# A minibinder against the lysine N-acyltransferase MbtK

Target sequence, MbtK: MADLDLVHGWMHQPHVVPFWRLDLPRTELATYLTGATGDDHQDVLIGSVHGWPVSYWEVYWAQRDPLAVHYDAQPYDQGVHLLIGPPERTGRGLGRRLLSSLVAWQFARDARTTHVVAEPDIRNERVHRTFAACGFEARGEIDLPDKRALLMICDRDRLGDGRR

Starting binder, 81 residues: MKYFVLYENWKEITKGGKKEKITPEEFQKIFEKAQKKSKEIYIFESPDDTLLVFGFTDDNEEIVIELHNDGSIFMYRYKLK

The predicted pose of the binder on its target:
């Protein structure tokens, strides 16, 4: 698949590798992506600007994710993971623009959702700033099986703040 | 995989369309239809007074929805060329 080659290239980028740890051979990555897209509690997305793919996303229902045991997850909370693939696109505000739009989409797709959550690796300071710029607030550090993460939460009432 | 596509020129796409205000109930039905039928959901950059502009294709039409900061919801319909 063209998407496999694209995502494989991104997963091997130095700015992605430490946080996603999916710098795998193509066949192993294909197995991961098949599992991720087949999981009924999440959606996998490719984000593009003017038809050029630039980002990979996983959006999920928090109560059906292992994250739920680490915070007071509400029934329709949604979560998000993101990466910007091309290194030349990082550090230019693109992540904020895409995240702001996607979070608005997540809230719009289900009016019952009151929070969108993220659990970036505590070492990923750039993405912390991206989430903060989109109205997410840090709620503390949590230990996940694969990383120590900063729990960040965006309230529905804060949706417009991320556009500043 | 679904595709989230950010377009910067959404206003030219909607220029010829009729702006129709819709209710939240109508929006929910349209949104559910979009999720079932479309492989692509187009998410556009929004003006400051608008939280979200998104679109999808339904049959031979492109549908664009504007969700405004004040809670009002507008829809445009266009035939694809």
């Amino acid at each position: 698949m063209a998407d496999l080659d694209l995502v494989h290239g991104w997963m091997h980028q130095p700015h992605v590798v430490p946080f996603w740890r999916l710098d795998l051979p193509r066949t192993e990555l294909a197995t991961y992506l098949t599992g991720a897209t087949g999981d009924d509690h999440q959606d996998v997305l490719i984000g593009s600007v003017h038809g050029w793919p630039v980002s990979y996303w996983e959006v999920y229902w928090a109560q059906r994710d292992p994250l739920a045991v680490h915070y007071d997850a509400q029934p329709y909370d949604q979560g998000v993971h993101l990466l910007i693939g091309p290194p030349e696109r990082t550090g230019r505000g693109l992540g904020r623009r895409l995240l702001s739009s996607l979070v608005a989409w997540q809230f719009a797709r289900d009016a019952r959702t009151t929070h969108v959550v993220a659990e970036p690796d505590i070492r990923n300071e750039r993405v912390h700033r991206t989430f903060a710029a989109c109205g997410f607030e840090a709620r503390g550090e949590i230990d996940l099986p694969d990383k120590r993460a900063l729990l960040m939460i965006c309230d529905r009432d804060r949706l417009g703040d991320g556009r500043r | 995989m679904k595709y989230f596509v950010l377009y910067e020129n959404w206003k030219e796409i909607t220029k010829g369309g009729k702006k129709e205000k819709i209710t939240p109930e109508e929006f929910q039905k349209i949104f559910e239809k979009a999720q079932k039928k479309s492989k692509e959901i187009y998410i556009f950059e929004s003006p400051d007074d608008t939280l979200l502009v998104f679109g999808f294709t339904d049959d031979n039409e492109e549908i664009v929805i504007e969700l405004h900061n004040d809670g009002s919801i507008f829809m445009y319909r266009y035939k694809l060329k």

The site combined a strand of the target, Asp43 to Val49, with a helix running through Arg97 to Arg109. The binder's first strand paired with the target strand through backbone hydrogen bonds, while its helix and neighboring strands met the target helix around Trp105. All structures and effects described here are computed predictions, untested by experiment. The starting binder served as the first running best.

## Lys2Glu/Leu52Phe

The complex with Lys2Glu/Leu52Phe was predicted to be looser than with the running best. Binder Lys2 had paired its backbone with target Val44 and Ile46, and binder Leu52 had rested against target Ala104 and Trp105. The variant could not be placed reliably. Glutamate may have been repelled by nearby target Asp43, or phenylalanine may have crowded the helix. Both changes were dropped.

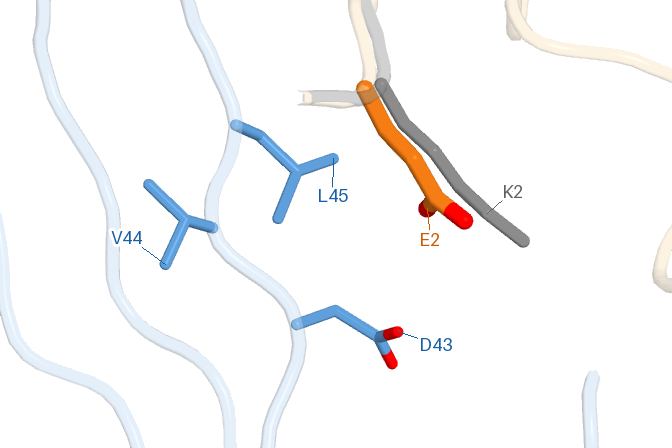
Lys2Glu near target Asp43, Val44 and Leu45, with the old side chain in gray, the new one in orange and target residues in blue. Throughout, dashed lines are the polar contacts of just the one model drawn; a bond that most other predictions lack is treated as absent in the text.

## Tyr3His/Phe31Met

For Tyr3His/Phe31Met, the predicted binding verdict was favorable. In the binder's first strand, histidine kept the tyrosine's hydrogen bond to target Asp3 and its contact with Ile46. In the binder helix, Phe31 had touched target Trp105, Ala108 and Arg109, whereas methionine retained only Arg109. Binder Met1 also reached target Tyr56. Smaller side chains may have let the surfaces settle together, though neither change can be credited alone. Both were carried forward.

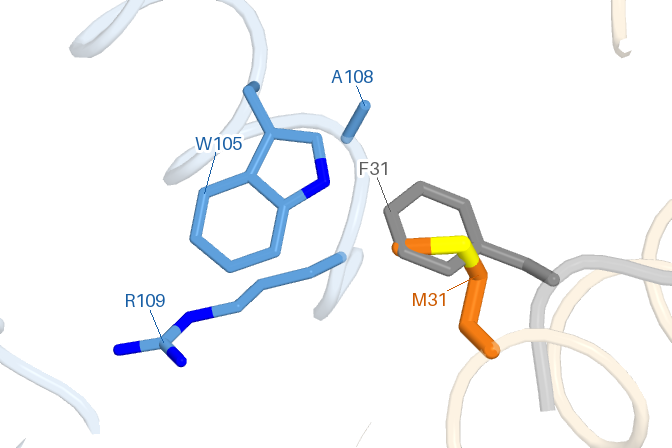
Phe31Met beside target Trp105, Ala108 and Arg109.

## Phe27Arg/Ile41Glu

Phe27Arg/Ile41Glu was predicted to destabilize the complex greatly and was discarded. Phe27, in the binder helix, had touched target Ala108, and Ile41, in the second strand, had lain against target Trp105. No dependable binding mode emerged. Each change put a charge at a nonpolar contact, where shedding water was probably costly.

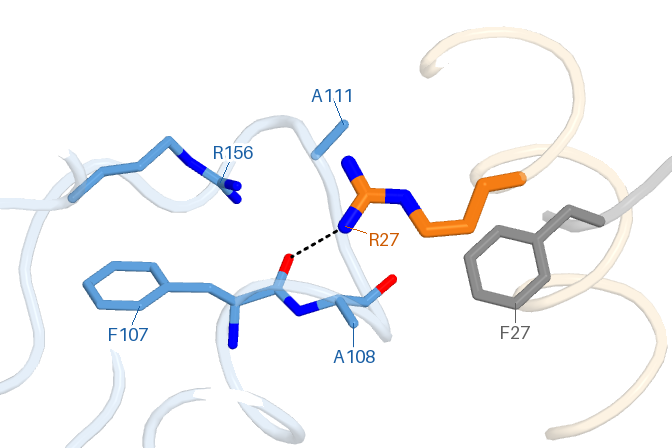
Phe27Arg with target Phe107, Ala108, Ala111 and Arg156.

## Val5Glu/Glu8Lys/Met31Gly

The Val5Glu/Glu8Lys/Met31Gly variant was predicted to be detrimental and was set aside. Binder Val5 had touched target Ser48, and Met31 had touched Arg109. Glu8, in the loop after the first strand, had hydrogen-bonded to target His50 and formed a salt bridge with Arg97. The new arrangement was uncertain, but lysine would face a like charge, and glycine would remove a side chain and could weaken the binder helix.

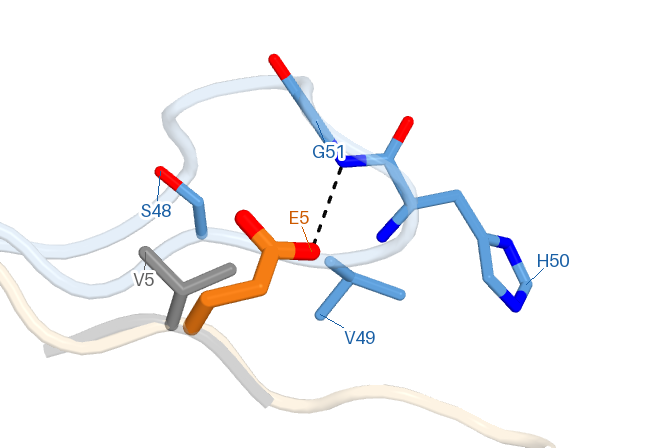
Val5Glu near target Ser48, Val49, His50 and Gly51.

## Ile41Arg/Glu45Gln

With Ile41Arg/Glu45Gln, the modelled complex was much looser, and no convincing placement was found. Both positions lay in the binder's second strand, where Ile41 had contacted target Trp105 and Glu45 had paired with target Arg97. Glutamine cannot supply that negative charge, and arginine probably suited the nonpolar contact poorly. Neither was kept.

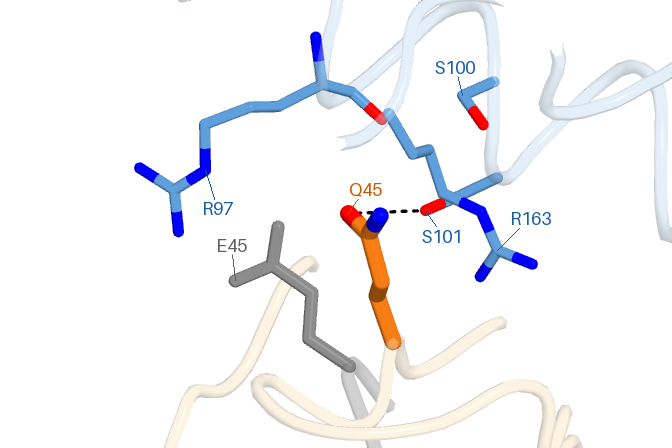
Glu45Gln with target Arg97, Ser100, Ser101 and Arg163.

## Leu51Lys/Leu52Ala

The predicted verdict on Leu51Lys/Leu52Ala was neutral, so the running best stood. In the binder's third strand, position 51 made no lasting target contact with either side chain. Alanine gave up Leu52's contacts with target Ala104 and Trp105. Elsewhere, binder Phe54 gained target Ala108, and binder Leu6 lost its backbone bond to His50. Leu52 therefore seemed dispensable, perhaps because its neighbor compensated.

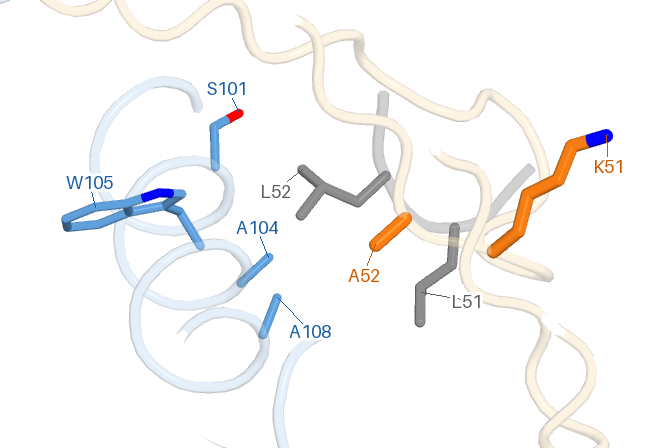
Leu52Ala and Leu51Lys with target Ser101, Ala104, Trp105 and Ala108.

## Glu8Tyr/Met31Tyr

Glu8Tyr/Met31Tyr strongly destabilized the complex in the prediction, leaving its geometry unresolved. Tyrosine at binder position 8 could not reproduce the salt bridge to target Arg97, and at position 31 it put a rigid ring where flexible methionine had met target Arg109. Lost charge, added bulk or both may have been responsible. The pair was rejected.

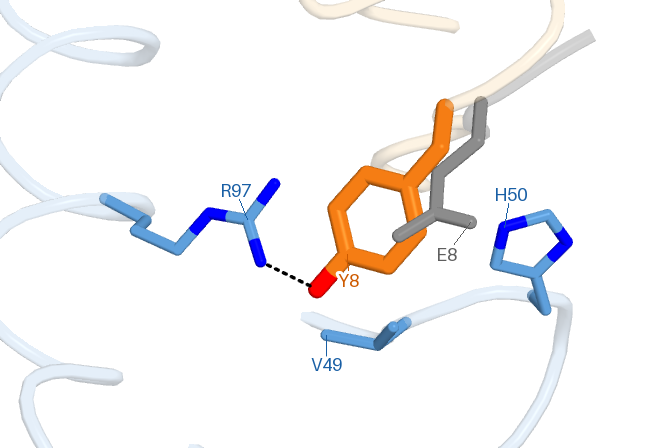
Glu8Tyr beside target Val49, His50 and Arg97.

## Gln35Ser/Tyr78Glu

Gln35Ser/Tyr78Glu was predicted to be highly beneficial and became the running best. In the binder helix, serine preserved the glutamine's hydrogen bond and contact with target Arg109. Position 78, in the fifth strand, had no persistent target contact before or after.

The surrounding contacts shifted. Binder Gln28 gained a hydrogen bond to the backbone of target Ala111, and Glu8 settled against Arg97. Binder Met31 lost Arg109, while Ile43 and Leu52 lost Trp105. The shorter serine may have allowed the helix to reseat, but an indirect effect of Glu78 could not be excluded.

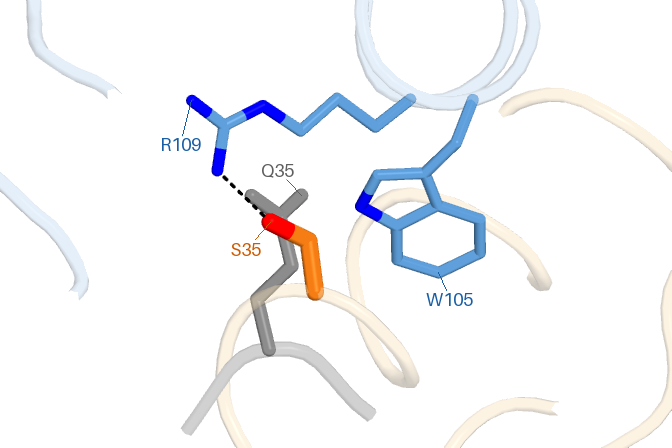
Gln35Ser beside target Trp105 and Arg109.

## Glu32Tyr/Asp49Gln/Phe54Lys

The complex with Glu32Tyr/Asp49Gln/Phe54Lys was expected to be far looser, and the variant was dropped. Binder Glu32 had sat near the like charge of target Asp110, loop residue Asp49 had formed a salt bridge with target Arg163, and Phe54 had covered Ala104, Trp105 and Ala108. None of the replacements held a steady contact, and binder Met31 and Ser35 lost their hold on the target helix. Losing the aromatic cover and the salt bridge probably outweighed any relief from repulsion.

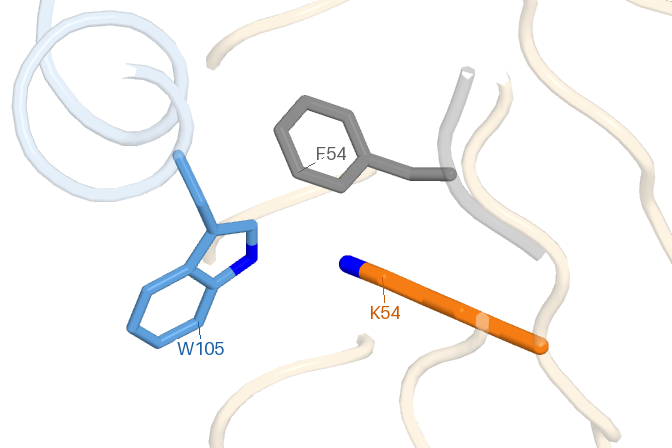
Phe54Lys near target Trp105, with the old binder laid onto the new pose.

## Lys2Phe/Phe4Ile/Leu6Trp

For Lys2Phe/Phe4Ile/Leu6Trp, the computed verdict was strongly unfavorable, although the binder's first strand kept its backbone pairing. Phe2 reached target Trp105 but lacked the salt bridge that Lys2 made with Asp43 in the running best. Phe4 had nestled among target Leu45, Gly47, Trp57, Leu98 and Leu102, of which isoleucine touched only Leu45. Trp6 took over part of that pocket and hydrogen-bonded to target Ser101, but lost Leu6's contact with Arg97. A neighboring ring apparently could not make up for these losses, and the changes were discarded.

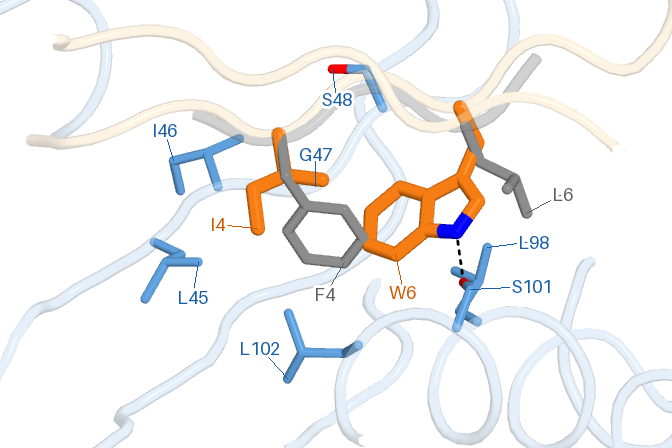
Leu6Trp and Phe4Ile with target Leu45, Ile46, Gly47, Ser48, Leu98, Ser101 and Leu102.

## Lys2Glu/Ile41Leu

Lys2Glu/Ile41Leu was predicted to destabilize the complex severely and was not retained. No trustworthy arrangement was obtained. Reversing the charge at binder position 2 would turn attraction to target Asp43 into repulsion. Leucine preserved the nonpolar character facing target Trp105, but its different branching may also have mattered.

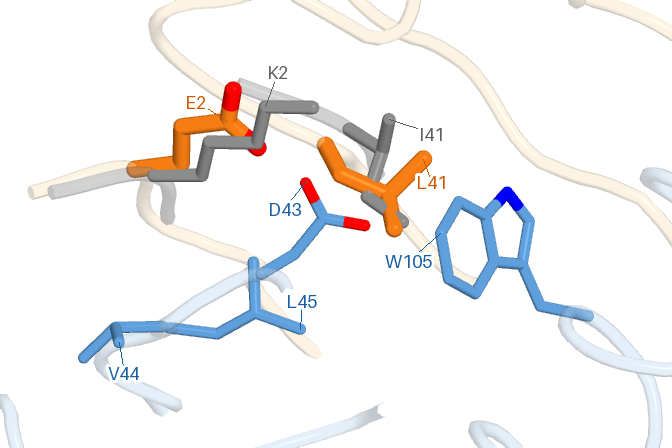
Lys2Glu and Ile41Leu with target Asp43, Val44, Leu45 and Trp105.

## Lys2Met/Glu8Asp

The Lys2Met/Glu8Asp variant was detrimental in the model and was set aside. Binder Met2 kept the backbone pairing and the contact with target Leu45, but lost Asp43. Asp8 hydrogen-bonded to target His50 without bridging to Arg97, suggesting that this position needed reach as well as charge. Binder Ser35 also lost Arg109, and Met31 lost Ala108.

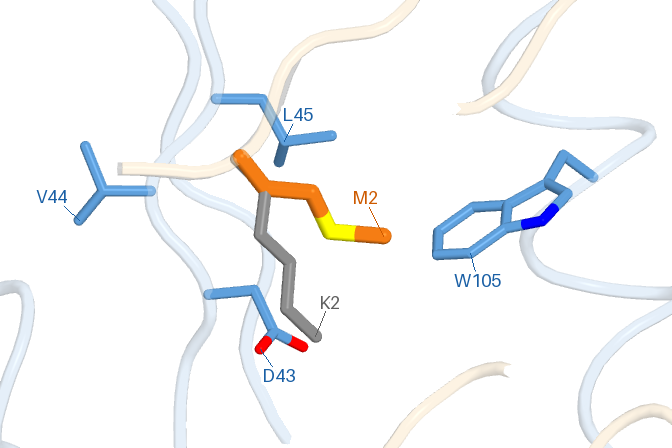
Lys2Met with target Asp43, Val44, Leu45 and Trp105.

## Leu6Phe/Ser35Ala

With Leu6Phe/Ser35Ala, the complex was predicted to be looser, so neither change was kept. Binder Phe6 retained the leucine's contacts with target Arg97 and Leu98 and added Ser101, but neighboring Val5 lost Ser48 and Met1 lost Tyr56. Ala35 still touched target Arg109, without a hydroxyl to bond to it. The ring may have nudged the strand, or the missing hydrogen bond may have loosened the helix.

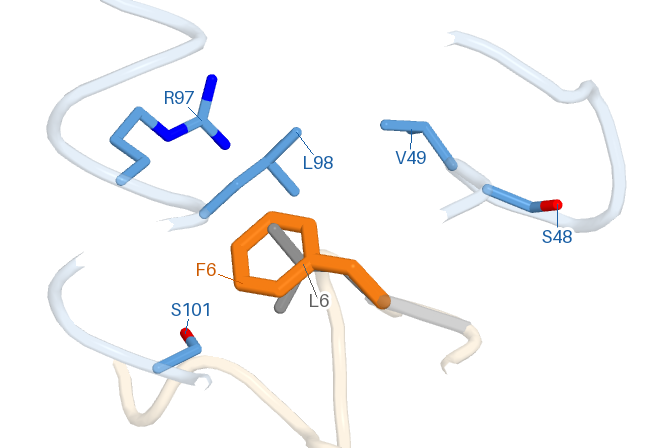
Leu6Phe with target Ser48, Val49, Arg97, Leu98 and Ser101.

## Lys2Ile/Asp49Asn

The predicted binding verdict on Lys2Ile/Asp49Asn was unfavorable, and the running best stood. Binder Ile2 still touched target Asp43 and Leu45 but could form no salt bridge. Asn49 merely grazed target Arg163 and Arg164, where aspartate had paired with Arg163. Binder Ser35 also lost its hydrogen bond to Arg109. Similar shapes seemed a poor substitute for complementary charges.

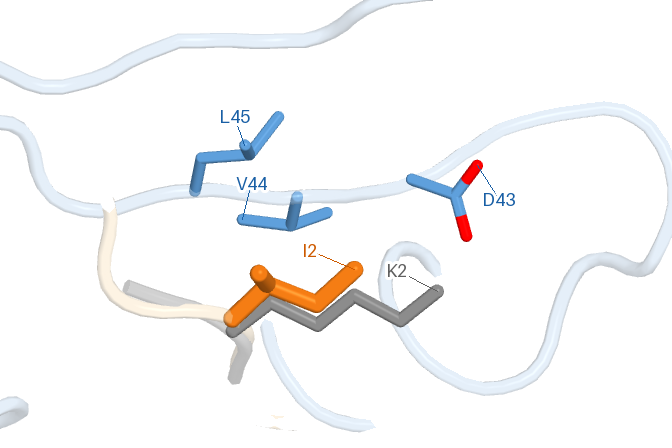
Lys2Ile beside target Asp43, Val44 and Leu45.

## Val5Thr/Glu32Asn/Phe44Tyr

Val5Thr/Glu32Asn/Phe44Tyr was predicted to stabilize the complex, and all three changes were carried forward. Binder Asn32 replaced a like-charge encounter with target Asp110 by a hydrogen bond to the backbone of Arg109. Thr5 kept target Ser48 but lost His50, as did binder Leu6 and Tyr7, while Glu8 gained a hydrogen bond to it. Position 44 stayed off the interface. Asn32 offered the clearest chemical explanation, although it was never tested alone.

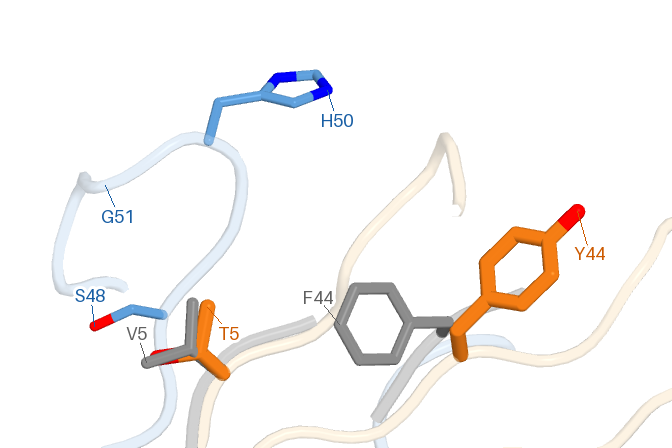
Val5Thr and Phe44Tyr with target Ser48, His50 and Gly51.

## Thr50Ile/Gly55Ala

The Thr50Ile/Gly55Ala variant was predicted to be highly detrimental and was rejected. Neither binder position had held a steady target contact, and afterward only loop residue Ile50 brushed target Arg163. The first strand regained contacts with target His50, while binder Gln28, Ser35 and Phe54 lost contacts with Ala111, Arg109 and Ala104, respectively. These shifts hardly explained so large an effect. An added methyl at strand position 55 may have disturbed the binder's own fold.

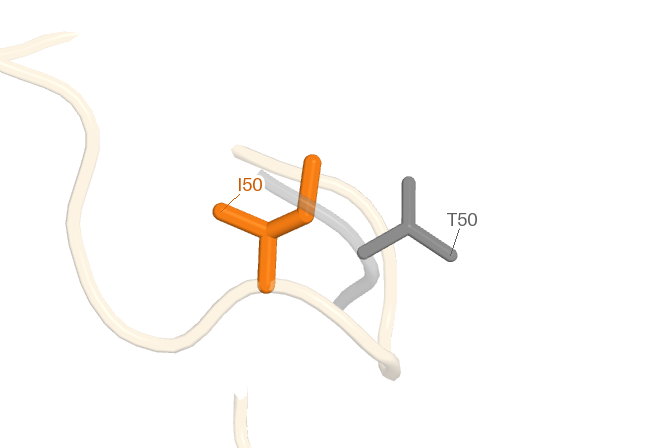
Thr50Ile, with no target residue close enough to be drawn.

## Thr5Glu/Glu45Asp/Asp49Pro

The modelled complex with Thr5Glu/Glu45Asp/Asp49Pro was much looser, and the variant was dropped. Binder Glu5 added hydrogen bonds to the backbone of target His50 and Gly51, but Glu8 lost its bond to His50. Glu45 had bonded to target Ser101 and Arg164, whereas the shorter aspartate paired with Arg97 instead. Pro49 touched Arg164 without Asp49's salt bridge. The new bonds apparently did not repay the loss of both acidic links to Arg164.

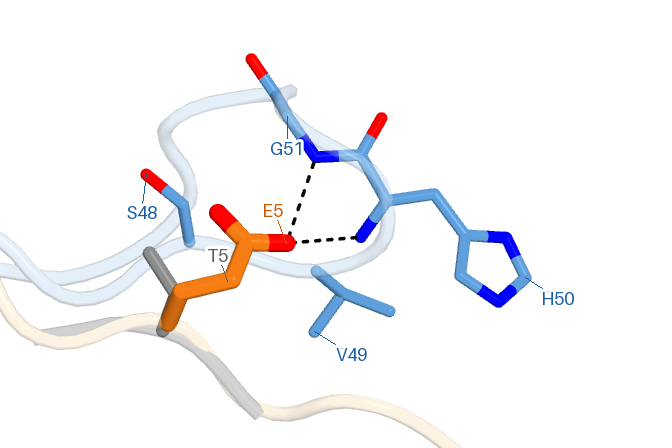
Thr5Glu with target Ser48, Val49, His50 and Gly51.

## His3Ile/Phe4Ser/Met31Lys

For His3Ile/Phe4Ser/Met31Lys, the predicted verdict was strongly unfavorable, and the binder adopted a different pose. Ile3 met target Trp52 rather than Asp3 and Ile46. Ser4 lost the phenylalanine's pocket and backbone pairing, only skimming target Ser48, Gly51 and Pro53. Lys31 paired with target Asp43 but lay near the like charge of Arg109. Removing the buried ring plausibly unmoored the strand, though the other changes may have contributed. None was kept.

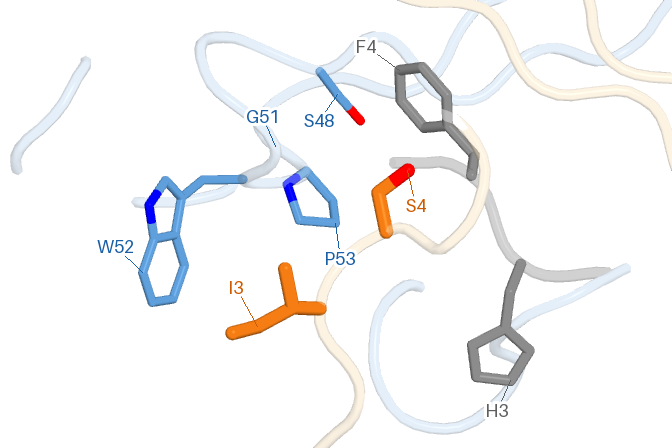
Phe4Ser and His3Ile with target Ser48, Gly51, Trp52 and Pro53, the old binder laid onto the new pose.

## The overall best design

The best design carried Tyr3His/Val5Thr/Phe31Met/Glu32Asn/Gln35Ser/Phe44Tyr/Tyr78Glu. It was predicted to bind far better than the starting binder, with a confidently modelled interface.

Final sequence: MKHFTLYENWKEITKGGKKEKITPEEFQKIMNKASKKSKEIYIYESPDDTLLVFGFTDDNEEIVIELHNDGSIFMYREKLK

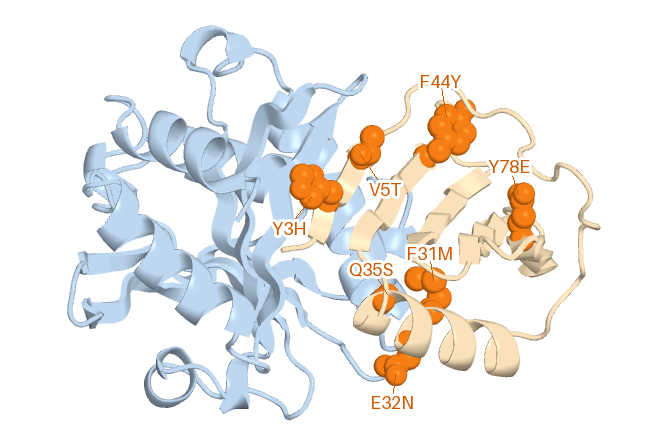
The final complex, with the target in pale blue, the binder in pale orange and side chains that differ from the start as orange spheres.

## What the target wants from a binder

Because changes always came in groups, preferences at single positions remained inferences. The predictions favored a binder strand paired with target Val44, Ile46 and Ser48, with Phe4 filling the hydrophobic pocket and Leu6 beside it. Against target Trp105 and its neighbors, they favored nonpolar Ile41, Phe54 and Phe56, with flexible Met31 nearby and little need for bulk at position 52.

Around this core, the favored binder had Lys2 near target Asp43, His3 bonded to Asp3, a full-length Glu8 reaching Arg97, and acidic Glu45 and Asp49 facing Arg164. Neutral hydrogen-bonding side chains suited the binder helix, where Gln28, Asn32 and Ser35 finally engaged target Ala111, Arg109 and Trp105, respectively.

The predictions argued against shrinking Phe4, enlarging Leu6, placing charges on the nonpolar contacts, and neutralizing, reversing or shortening the charged partners. They also counseled caution at positions 50 and 55, where changes with almost no direct target contact were together costly.